Q: The target is a Campylobacter phosphoesterase: MIKIGVISDSHHKSDVAGSAINYLLNKKADLIIHAGDIVEISTLKALKNSKIPYVAVFGNNDNALKDYAKSFKIFKEPKIFNFKGLKIRLMHYPYYIKNDADIVIYGHTHYFAALKSDSSLILNPGEICGRKKPLYEFAIIEIYHDIGALGDNSVLKFNVIKVQSKILKSPIWQEFSVEI
The starting design is a 94-residue minibinder: RRVLPRLGLDGRKEAQEAVRIIREEIPGLTSDELVIAFGFAQVALLIFRESEDEEEARRRLEEELEEVRRRKPESYELLREIKDILVELARAAL

The predicted pose of the binder on its target:
């Protein structure tokens, strides 16, 4: 099983982003993805200091972070990469979506979304910052290899978990299963 | 109530309903185009929810379409047509 933490749109809530990253560390995430609008360098530092592999993209509010691109794994969208045999397409704006990867991740809208389109999981983890909704939110993806009904030994299964907290000084994270 | 409702914090079902209507209005869209339409519908719902009137909503949608023109110009005309559909659906709710 592969476990991927997905956060986005943390803006000026680097403390909340840090809490989410610590939660993901305690859940033994294999990878953390940030889908952009990071804004604060403290969030990138928290990703790097977690020692968990991570990949981020710039959002529309991240111009100031471009000076730090050499020090962090932050890229121009779209970023297509492989992780443990999974092809991942990562962006901030939803306009680079293609059904050509196992997992397609976007941000920008601040609204959580999870759906299957063809064989791709399309995911927006919502917003860390709690600006558009009265809660802090991110996602965990659990990926399994399963034997398909047709005898296929490499059928990917996804379990999507929405992780939310009320807007509190210290977040209290609760998990909710998402039907896709 | 509006056609693009000022519903809950998720907006997922409303975006899916908008895409169903878009598919009926614009035949022959690919799976990739429909997922892009879903993402754009979420942006439009956010704008409609946050805007004080139609004039502000249209201005903000035009700004978003300019980002599309810069970032993914081959999708610009499609998303402009989708914007027009979404605005008309919102107006029809009045």
């Amino acid at each position: 099983m592969i476990k991927i933490g997905v956060i986005s749109d943390s803006h000026h809530k680097s403390d909340v982003a840090g809490s989410a990253i610590n939660y993901l560390l305690n859940k033994k995430a294999d990878l953390i993805i940030h889908a952009g609008d990071i804004v604060e360098i403290s969030t990138l530092k928290a990703l790097k200091n977690s020692k968990i592999p991570y990949v981020a993209v710039f959002g529309n509010n991240d111009n100031a972070l471009k000076d730090y691109a050499k020090s962090f794994k932050i890229f121009k969208e779209p970023k297509i990469f492989n992780f443990k045999g999974l092809k991942i397409r990562l962006m901030h704006y939803p306009y680079y979506i293609k059904n050509d990867a196992d997992i397609v991740i976007y941000g920008h809208t601040h609204y959580f979304a999870a759906l299957k389109s063809d064989s791709s999981l399309i995911l927006n983890p919502g917003e860390i910052c709690g600006r558009k909704k009265p809660l802090y939110e991110f996602a965990i993806i659990e990926i399994y290899h399963d034997i398909g009904a047709l005898g296929d030994n490499s059928v990917l299964k996804f379990n999507v978990i929405k992780v939310q907290s009320k807007i509190l000084k210290s977040p209290i994270w609760q998990e909710f299963s998402v039907e896709i | 109530r509006r056609v693009l409702p000022r519903l809950g914090l998720d907006g997922r079902k409303e975006a899916q309903e908008a895409v169903r209507i878009i598919r009926e209005e614009i035949p022959g869209l690919t799976s990739d185009e429909l997922v892009i339409a879903f993402g754009f519908a979420q942006v439009a719902l956010l704008i409609f929810r946050e805007s004080e009137d139609e004039e502000e909503a249209r201005r903000r949608l035009e700004e978003e379409l300019e980002e599309v023109r810069r970032r993914k110009p081959e999708s610009y005309e499609l998303l402009r047509e989708i914007k027009d559909i979404l605005v008309e659906l919102a107006r029809a709710a009045l």
Where do they meet?

A: The binder lies across target strands bearing Y106, A113 and I122, and loops bearing Y95, K98, Y111 and K132. All structures and outcomes here are computed predictions, not laboratory measurements.

Q: The first step changes the binder with D32F, Q42L and R71M. D32 hydrogen-bonds to target N99, Q42 to target Y106, and R71 pairs with target E77. What happens?

A: It ranks worse than the start, which remains the reference, our best design so far. The pose shifts, F32 and M71 meet target Y95, and L42 has no steady partner. Losing polar anchors probably hurts, though their effects cannot be separated.

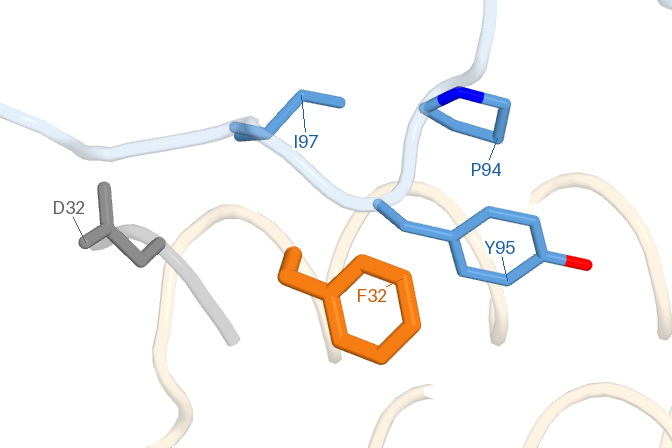
D32F near target P94, Y95 and I97, with the old side chain gray, the new orange and target residues blue. The close-ups each come from a single predicted structure, whose polar contacts are dashed; some don't hold up in repeat predictions, and the text doesn't count them.

Q: What about L4I, L9I and D32E? Binder loop residue L4 has no steady contact, L9 grazes target Y111, and D32 rests against target K98.

A: This scores far above the start and becomes the reference. The isoleucines add little contact, while E32 lies against target K98 and N99, keeping the backbone hydrogen bond. Its longer reach may help helix 2 settle, but that change is not isolated.

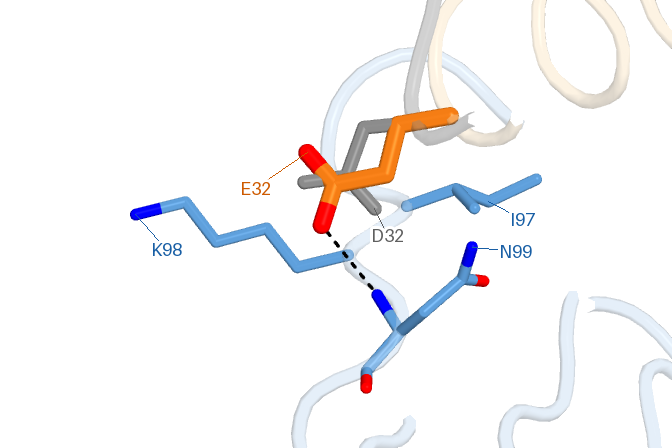
D32E beside target I97, K98 and N99.

Q: And R6N, G11E and V43G? R6 lacks a partner, G11 brushes target Y111, and V43 sits on target T109.

A: The ranking hardly moves, so the reference stays. E11 grazes target K162, and G43 retains little contact. Binder L46 now covers target T109, perhaps compensating.

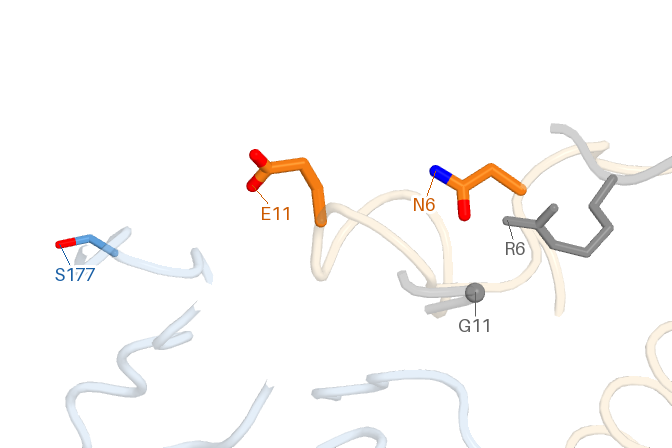
G11E and R6N, shown with target S177.

Q: In binder helix 1, R12 only skims target A114, V178 and E179. How does R12G fare?

A: It comes out ahead in the prediction and is kept. Glycine skims the same residues, but binder K13 gains a salt bridge to target E179, and binder A15 meets target A113. Removing a bulky, little-used side chain may let its neighbors engage.

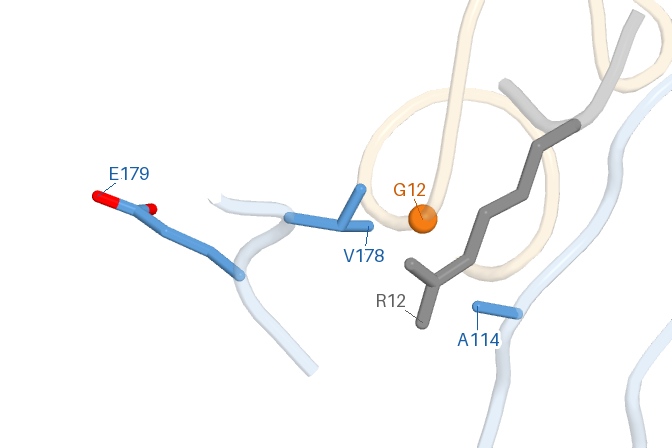
R12G near target A114, V178 and E179.

Q: Next come Q16M, E32V and E67Q. Q16 and E32 hydrogen-bond to the target backbone at E179 and N99, respectively, while E67 grazes target Y93.

A: The modelled interface deteriorates sharply. V32 touches target N99 and Q67 rests on target Y93, but both backbone bonds disappear. That is a plausible cause, since nonpolar side chains cannot replace them.

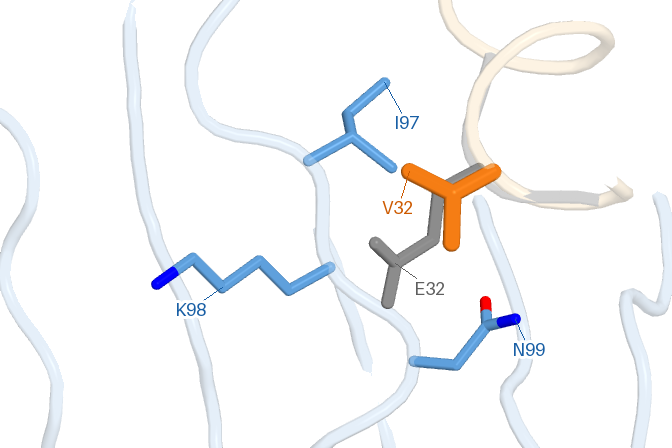
E32V beside target I97, K98 and N99.

Q: What of D10Y, E32L and V68W? Binder loop residue D10 forms a salt bridge with target K133, E32 bonds to target N99, and V68 leans on target Y95.

A: They rank far worse than the reference. The binder shifts, with L32 against target I97 and K98, and W68 against target P94 and Y95. Y10 makes only glancing contacts. Lost polar pairing and added bulk may both contribute.

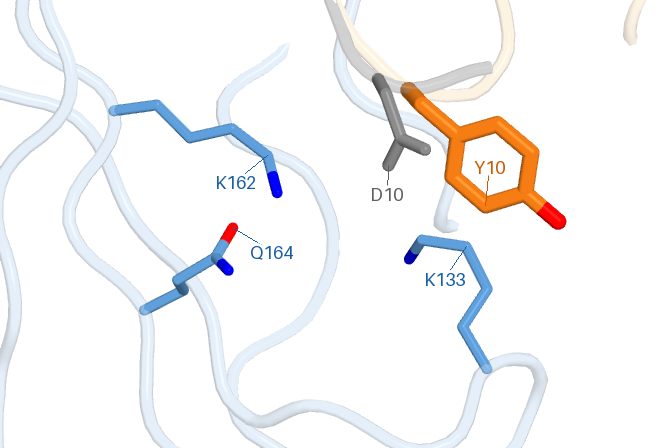
D10Y near target K133, K162 and Q164.

Q: Suppose the changes are D10Q, A15S and Q16E. The old residues contact target K133, A113 and E179, respectively.

A: The design scores level with the reference and is not kept. Q10 and E16 make only faint contacts, but S15 hydrogen-bonds to the backbone of target A114. Its new hydroxyl may offset the losses.

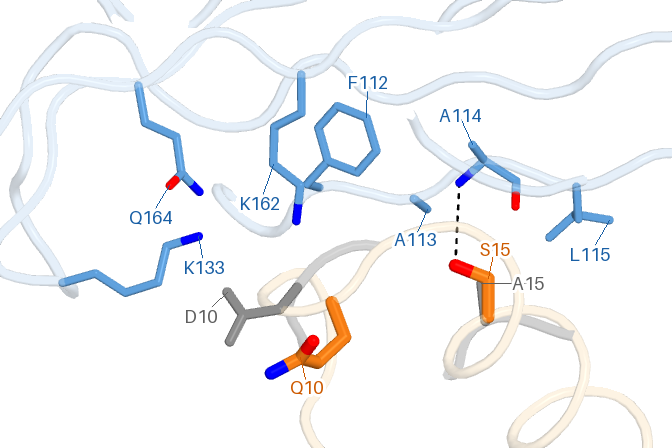
D10Q and A15S with target F112 through L115, K133 and K162.

Q: How about Q16M, G39W and K72V? Q16 bonds to target E179, G39 grazes target P94 and T109, and K72 lies along target Y95 and Y96.

A: Together they are predicted to destabilize the complex greatly. M16 meets target L115, V72 loses most contact, and W39 presses on target P94, Y95 and I97. Binder Q42 loses its bond to target T109, suggesting that tryptophan may crowd helix 2.

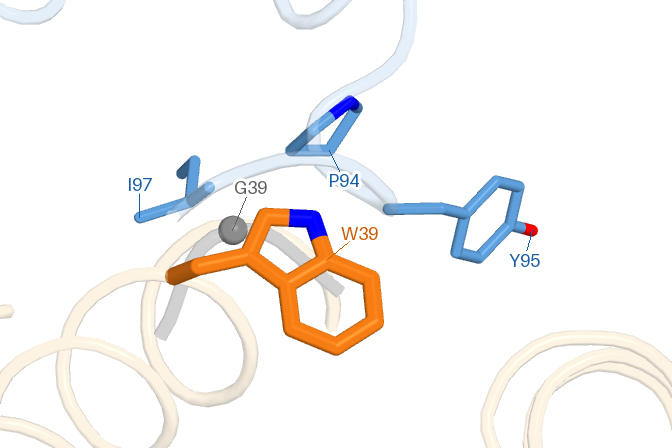
G39W against target P94, Y95 and I97.

Q: Binder L45, in helix 2, rests on target Y111. What does L45F do alone?

A: It scores far below the reference. F45 finds no steady contact, and binder K13 and A15 lose their holds on target E179 and A113. The rigid ring may fit poorly in this sequence context.

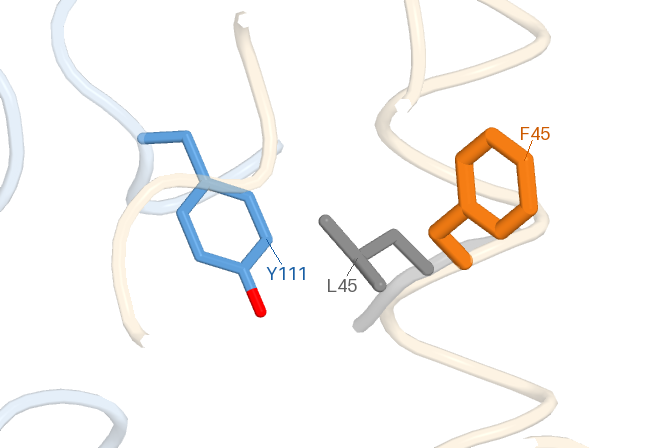
L45F beside target Y111.

Q: Its neighbor L46 leans on target K132. And L46S?

A: That comes out behind in the prediction, although S46 hydrogen-bonds to target K132 and touches target Y111. A hydrogen bond that competes with water may not repay the loss of leucine's nonpolar surface.

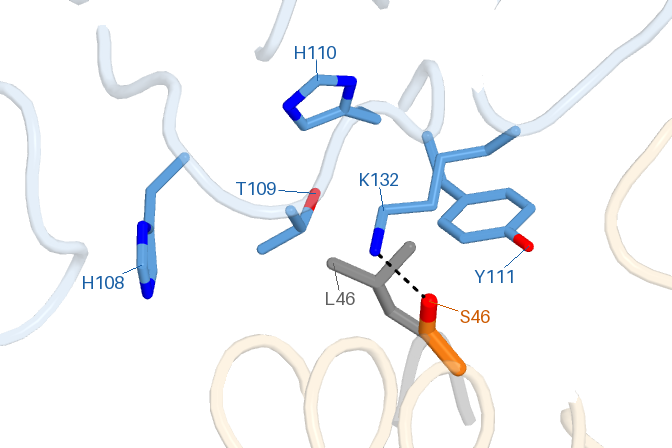
L46S with target H108 through Y111 and K132.

Q: Now take Q16L, L45F and S75M. Q16 and S75 bond to the target backbone at E179 and Y95, and L45 contacts target Y111.

A: The prediction is essentially unchanged, and the reference stands. None of the new side chains has a steady partner. The contacts do not explain why L45F is tolerated in this company.

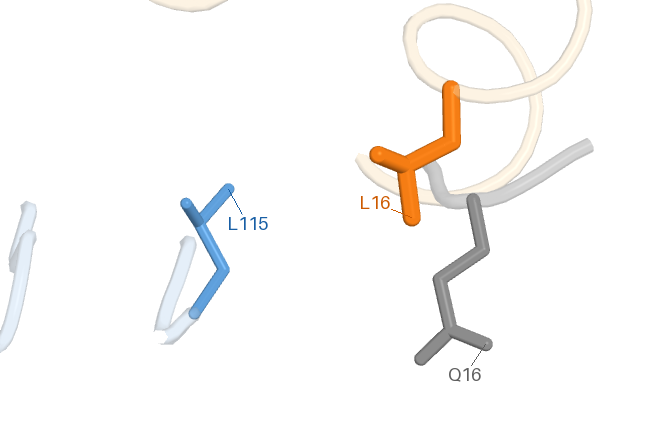
Q16L near target L115.

Q: What follows from I9L, L34A and G39A? I9 and L34 have no lasting target contact, while G39 brushes target P94 and T109.

A: The modelled interface improves, giving a new reference. A39 nestles against target P94 and Y106, and binder G11 forms a backbone hydrogen bond with target F112. Alanine may fill a small gap and steady the helix, though the other changes could share the credit.

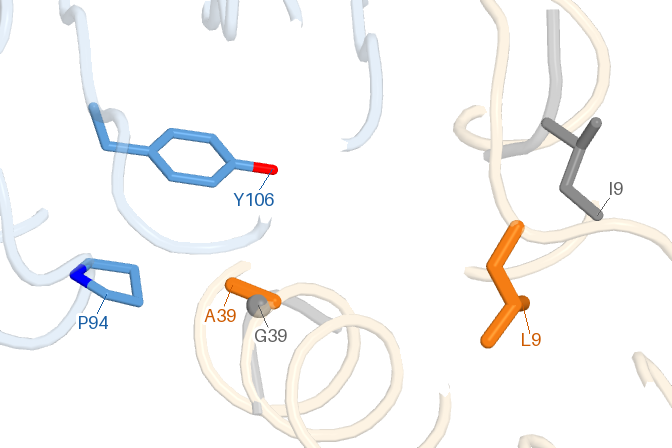
G39A and I9L, shown with target P94 and Y106.

Q: Binder D10 now touches target Y111, bonds to target F112 and pairs with target K133, but sits near the target's acidic E137. What about D10R?

A: It ranks worse. R10 merely grazes target K162, and the backbone bond from binder G11 disappears. A long, positive side chain probably suits this lysine-flanked spot poorly.

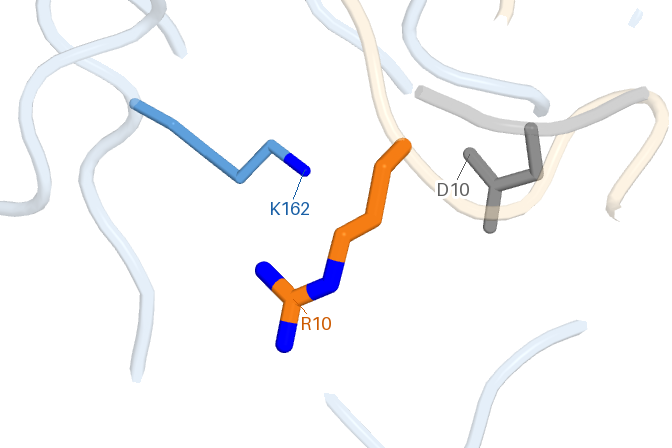
D10R near target K162.

Q: K83, in binder helix 4, makes no steady target contact. Does K83A matter?

A: It falls far behind in the prediction. A83 has no partner either, yet binder D10 loses contacts with target Y111 and F112. The effect may be indirect, as nothing at position 83's interface contacts accounts for it.

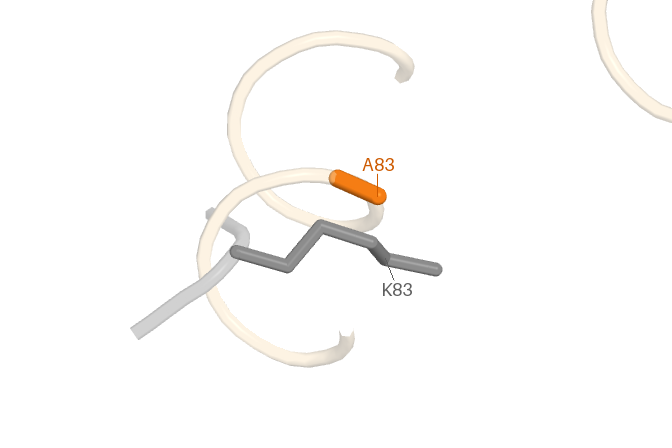
K83A, with no target residue close enough to draw.

Q: And L46M, where the binder's leucine rests on target K132?

A: It ranks about the same and is not adopted. M46 touches target Y111 and K132, while binder E50 loses its salt bridge to target R131. Methionine probably supplies a comparable nonpolar surface.

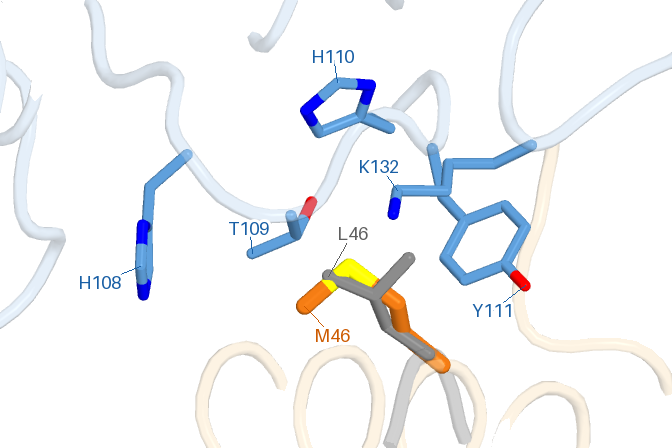
L46M with target H108 through Y111 and K132.

Q: Where does that leave the design?

A: The best overall carries L4I, R12G, D32E, L34A and G39A, with position 9 back to leucine, and scores far above the start: RRVIPRLGLDGGKEAQEAVRIIREEIPGLTSEEAVIAFAFAQVALLIFRESEDEEEARRRLEEELEEVRRRKPESYELLREIKDILVELARAAL

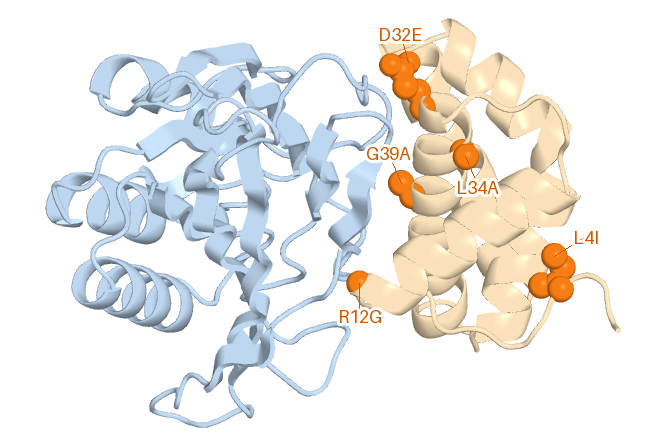
The final complex, with the target pale blue, the binder pale orange and side chains that differ from the start as orange spheres.

Q: What does this target want from a binder?

A: The predictions favor a closely fitting helix 2, with nonpolar V35 against target I97 and I122, small A39 against target P94 and Y106, and leucine or methionine at 46 beside target K132. Binder F40, V68 and L79 surround target Y95 with nonpolar surface.

They also favor polar anchors: binder E32 at the backbone of target N99, binder Q42 at target Y106 and T109, and binder D10 and E50 at target K133 and K132. In the binder, glycine is preferred to arginine at 12, and K83 is worth keeping. The predictions disfavor arginine at 10, serine at 46 and L45F alone. Hydrophobic residues at 32 and tryptophan at 39 also look unfavorable, though that evidence comes only from combined changes.